Designing a nanobody against Veillonella RsfS

This site on the ribosomal silencing factor RsfS from Veillonella mixes aromatic and aliphatic side chains with acidic ones. A binder has to cover the greasy surface without stripping water from carboxylates and leaving them unpaired. All structures and binding effects here are computed estimates, with no experiment behind them.

Target sequence: MKEKQDIKKITLALAQAGFDKKGTDIEIMDLEGLSSLADYFVLVSASNVKQAQSIADEIEDKGAEEGVTVLHREGYHEGEWILLDFGDIICHVFGGKETRTFYGLEQLWSDAARVEFVGA

Starting nanobody: ELQLVESGGGLVQAGGSLTVSCAASGFTFRLYSVGWSRQAPGKERELVAMITDQLIPRYADTVEGRFTISRDNAKNTLYLQMNSLKPEDTAMYYCVAVYLYVAGERFRLSQYWGQGTQVTVSG

Numbering runs sequentially along each chain rather than by an antibody scheme. Every replacement is in the nanobody and is judged against the running best, initially the starting design.

Step 1. Y59D/R108K/Q111P makes the nanobody far less likely to bind, by the model. Beforehand, CDR2 residue Y59 grazes target F102, while in CDR3, R108 forms a salt bridge with target E74 and Q111 hydrogen-bonds to the backbone of target W81. The variant cannot be placed reliably, and no single replacement can be blamed.

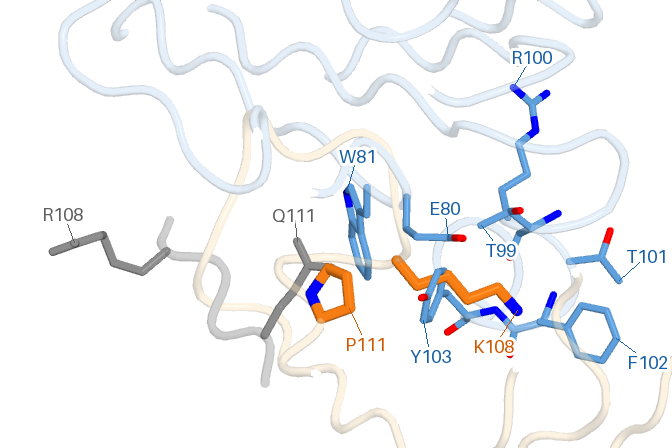
R108K/Q111P laid onto the earlier pose near target E80, W81 and F102, with old side chains gray, new ones orange and target residues blue. Throughout, dashed lines are the polar contacts of just the one model drawn; the discussion ignores those that don't recur across predictions.

Step 2. With L109I, computed binding goes down sharply. This CDR3 leucine lies against target E74, W81 and L83, and its backbone hydrogen-bonds to E74. No dependable pose emerges for isoleucine, but branching next to the backbone may disturb that close fit.

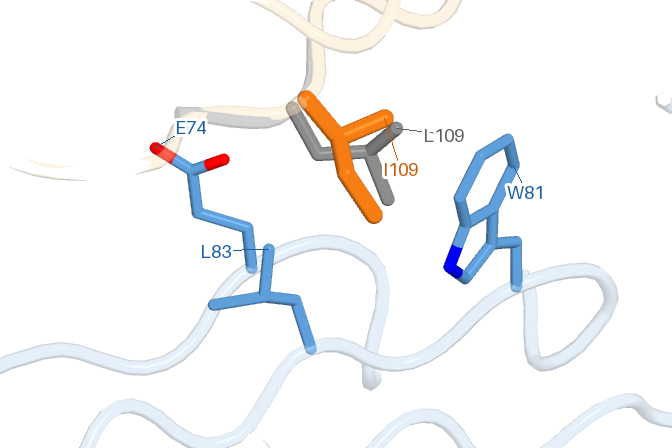
L109I beside target E74, W81 and L83.

Step 3. Y59F/E105L/R106H is predicted to destabilize the complex greatly. Nanobody Y59 and E105 have only marginal contacts, whereas R106 in CDR3 rests on target H72 and pairs with D85. Losing that salt bridge is a plausible cause, though three replacements and an uncertain pose leave the question open.

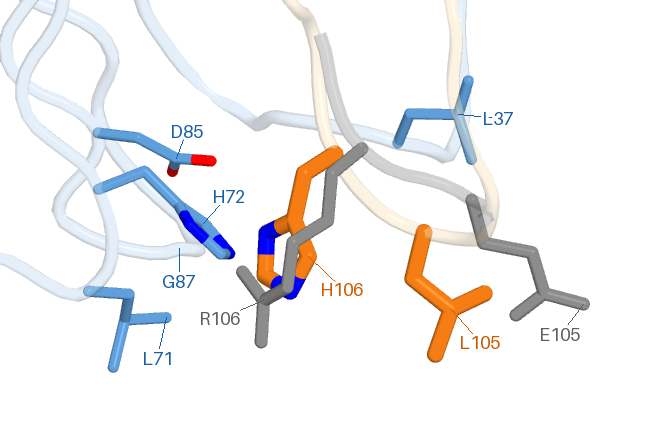
E105L/R106H near target L37, H72 and D85.

Step 4. R58Y/Y59N/V96K leaves computed binding about level and is not kept. In CDR2, Y58 retains arginine's packing against target T101 and F102 but loses its hydrogen bonds, and N59 remains peripheral. In CDR3, K96 gains a salt bridge to target E80 and a hydrogen bond to Y103. Gains and losses may cancel.

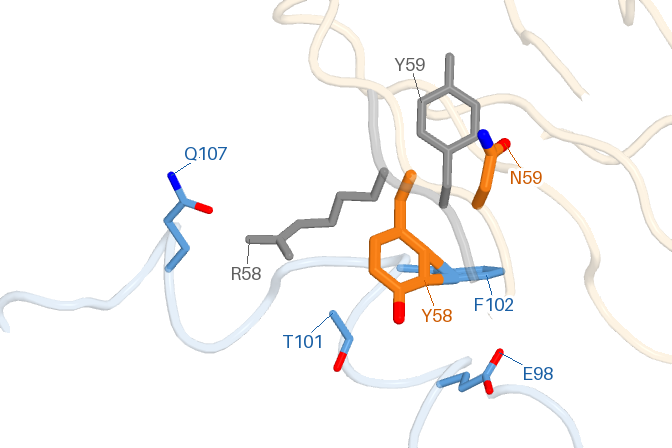
R58Y/Y59N near target T101, F102 and Q107.

Step 5. Y59W is about as likely to bind as the running best, by the model, and is set aside. Tryptophan only brushes target F102, as tyrosine does, so the larger ring apparently finds nothing more to cover.

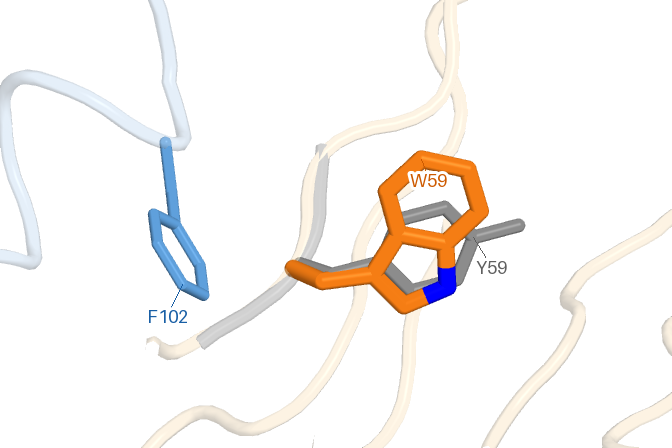
Y59W beside target F102.

Step 6. Computed binding goes down with R108S. Arginine lies along target H72 and E74 and pairs with the latter's carboxylate. Short, neutral serine merely skims target H72 and L83, giving up both packing and charge pairing.

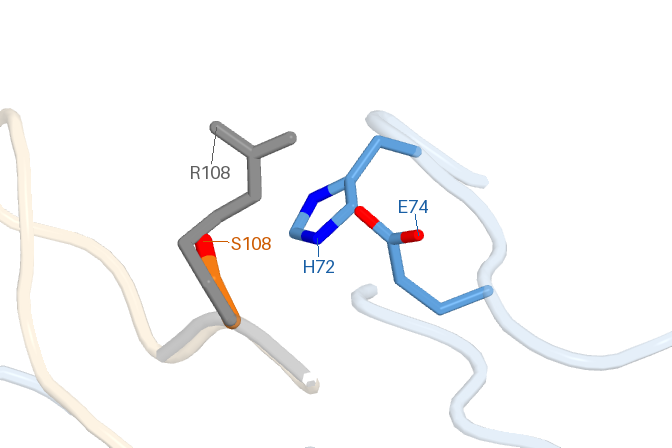
R108S with target H72 and E74.

Step 7. R108K alone is predicted to destabilize the complex. Lysine keeps the positive charge and the contact with target H72, yet no longer engages E74. Arginine's reach and broad guanidinium group therefore seem to matter beyond charge alone.

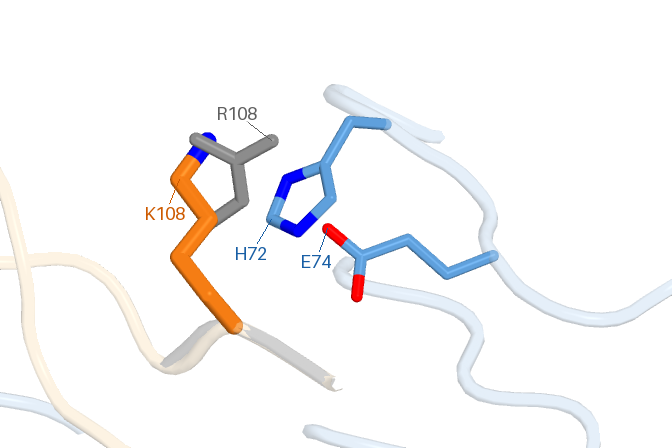
R108K with target H72 and E74.

Step 8. R108Q is much less likely to bind, by the model. Glutamine hardly reaches target H72 and E74. Two other hydrogen bonds also vanish, from nanobody R58 to the backbone of target T101 and from the nanobody's L109 backbone to target E74. This wider loosening may explain why it fares worse than serine or lysine.

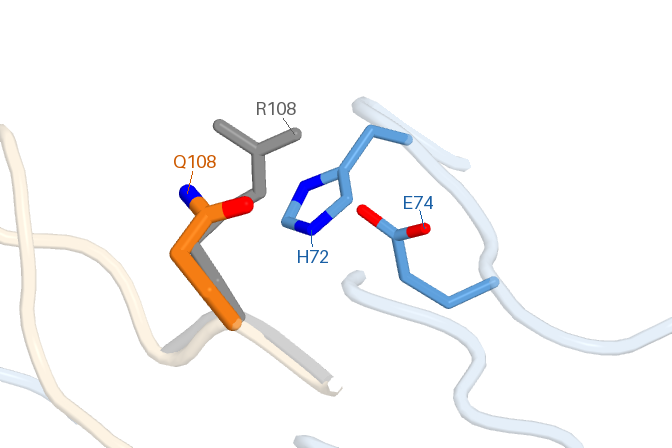
R108Q with target H72 and E74.

Step 9. With L100F, computed binding goes up, giving a new running best. Leucine at this CDR3 position touches target W81 and H92. Phenylalanine keeps both and adds target F41, L83 and L105, suggesting that its ring fills a hydrophobic hollow that leucine leaves partly empty.

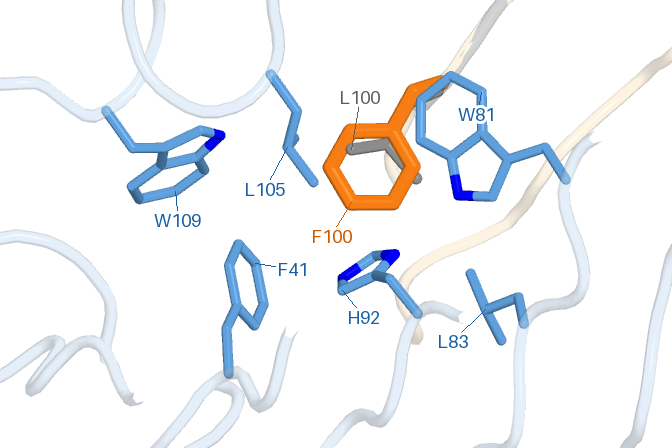
L100F among target F41, W81, L83, H92 and L105.

Step 10. F107H is predicted to destabilize the complex severely. In CDR3, F107 nestles among target L37, A38, F41, I90 and W109. Histidine preserves the backbone hydrogen bond to target H72 but packs against only F41 and I90. Its smaller, more polar ring probably suits this greasy pocket poorly.

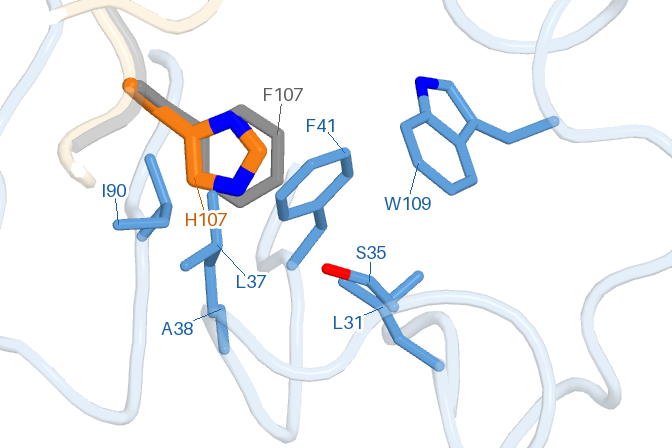
F107H among target L37, A38, F41, I90 and W109.

Step 11. Computed binding goes down steeply with R107R written as F107R, and no trustworthy pose results. The likely difficulty is putting a charged group into the nonpolar surroundings that phenylalanine occupies.

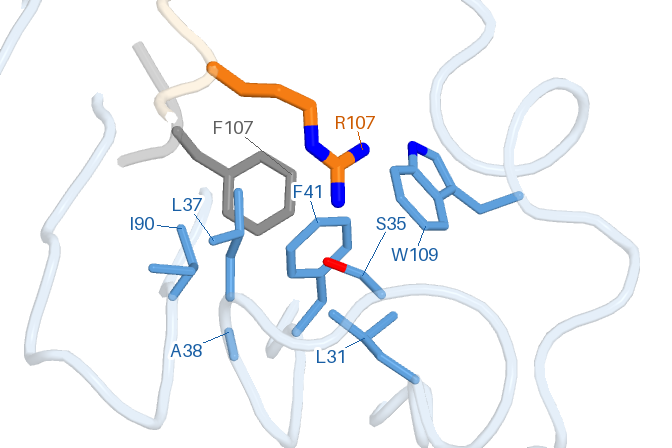
F107R laid onto the earlier pose near target L37, F41, I90 and W109.

Step 12. V98L is predicted to stabilize the complex substantially and joins L100F in the running best. This CDR3 residue touches target W81 and Y103 before and after, but its neighbors rearrange. Target Y103 gains packing from nanobody S33 and a hydrogen bond from the F100 backbone, while losing contact with nanobody L47 and M50. The longer side chain may seat the loop better around Y103.

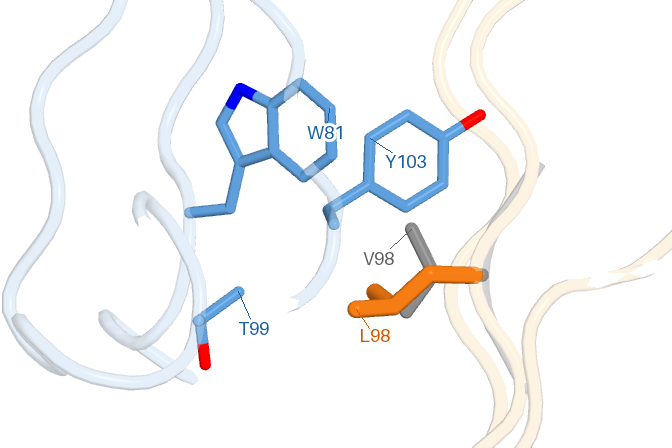
V98L beside target W81, T99 and Y103.

Step 13. E105N/F107Y/S110T, all in CDR3, is far less likely to bind, by the model. In the running best, E105 grazes target L37, F107 fills its pocket and S110 has no persistent target contact. The variant lacks a reliable pose, so contacts cannot identify the cause.

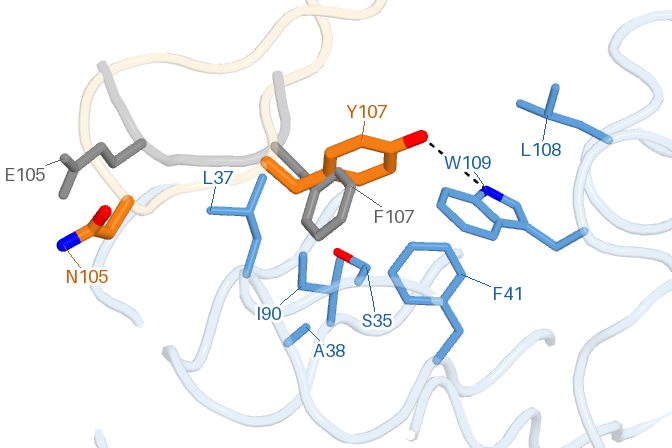
E105N/F107Y near target S35, L37, F41 and W109.

Step 14. With Y99R/E105N/F107Y, computed binding goes up, and all three are carried forward. Y107 keeps phenylalanine's packing partners and hydrogen-bonds to target S35, though its backbone bond to target H72 is no longer seen. Nanobody R106 gains hydrogen bonds to the backbones of target L37 and G87, while nanobody R99 and N105 stay marginal. No replacement can take sole credit. Since two are shared with step 13, the contrast suggests that S110T is harmful, Y99R is helpful, or both.

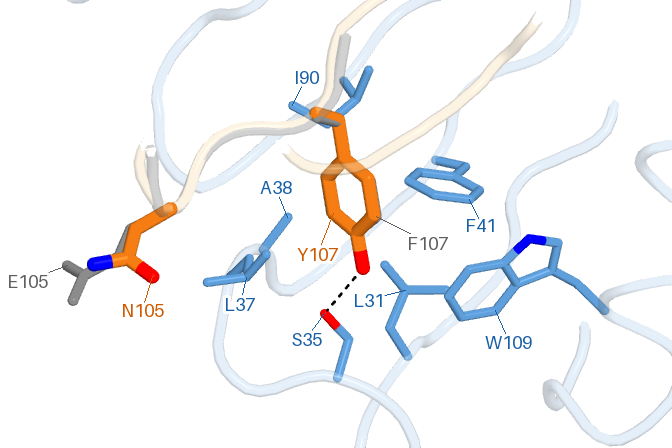
E105N/F107Y with target S35, L37, A38, F41 and I90.

Step 15. F100I is predicted to destabilize the complex markedly. Isoleucine retains target W81, Y103 and L105, including the backbone hydrogen bond to Y103, but loses F41, L83 and H92. As with leucine, an aliphatic side chain seems unable to span this hollow.

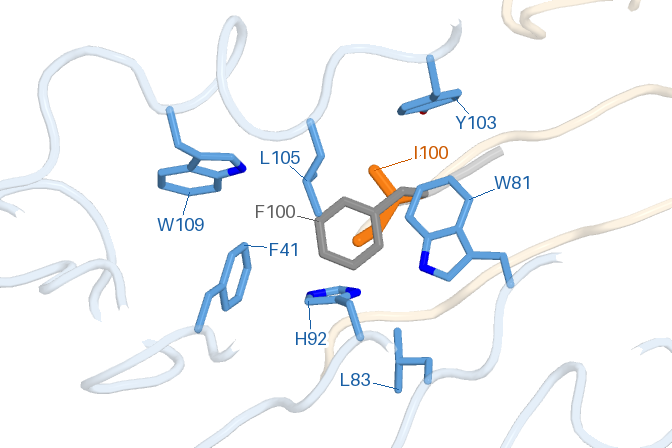
F100I among target F41, W81, L83, H92 and Y103.

Step 16. V34M/T52D/Q111M leaves computed binding essentially unchanged, so the running best stands. Neither M34 in CDR1 nor D52 in CDR2 makes lasting contact with the target. M111 trades glutamine's contact with target E78 and hydrogen bond to W81 for packing against E80, suggesting that this bond is dispensable here.

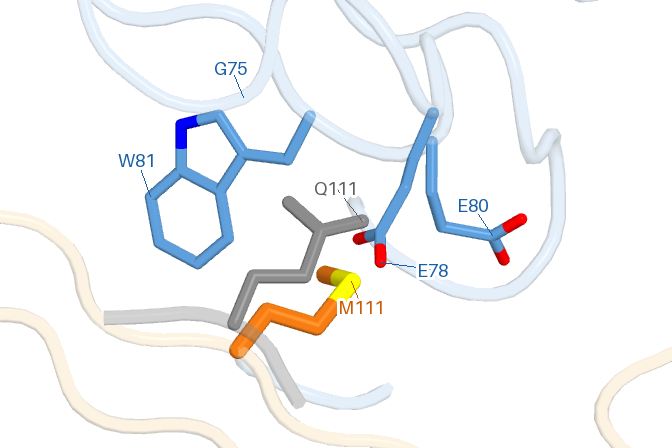
Q111M near target E78, E80 and W81.

The best design overall comes from step 14. It carries V98L/Y99R/L100F/E105N/F107Y and is far more likely to bind than the starting nanobody, by the model, with a confidently predicted interface.

Final sequence: ELQLVESGGGLVQAGGSLTVSCAASGFTFRLYSVGWSRQAPGKERELVAMITDQLIPRYADTVEGRFTISRDNAKNTLYLQMNSLKPEDTAMYYCVALRFYVAGNRYRLSQYWGQGTQVTVSG

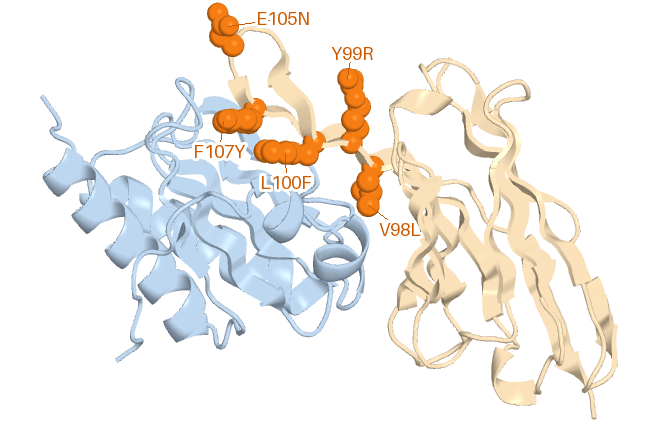
The final complex, with the target pale blue, the nanobody pale orange and side chains that differ from the start as orange spheres.

Against this target, the predictions favor a CDR3 that fills the hydrophobic surface and pairs with the acids beside it. That means leucine at 98 against target W81 and Y103, phenylalanine at 100 reaching target F41, L83 and H92, and leucine at 109 over target W81 and L83. Position 107 suits phenylalanine or, alongside Y99R/E105N, tyrosine. Arginine is preferred at 108 for target E74, and probably at 106 for target D85, although that position is never varied alone. Framework residues R45, L47 and W113 add contacts that no step probes.

The predictions argue against histidine or arginine at 107, isoleucine at 100 or 109, and shorter side chains at 108, even lysine. S110T deserves caution, and extra bulk at 59 brings no computed benefit.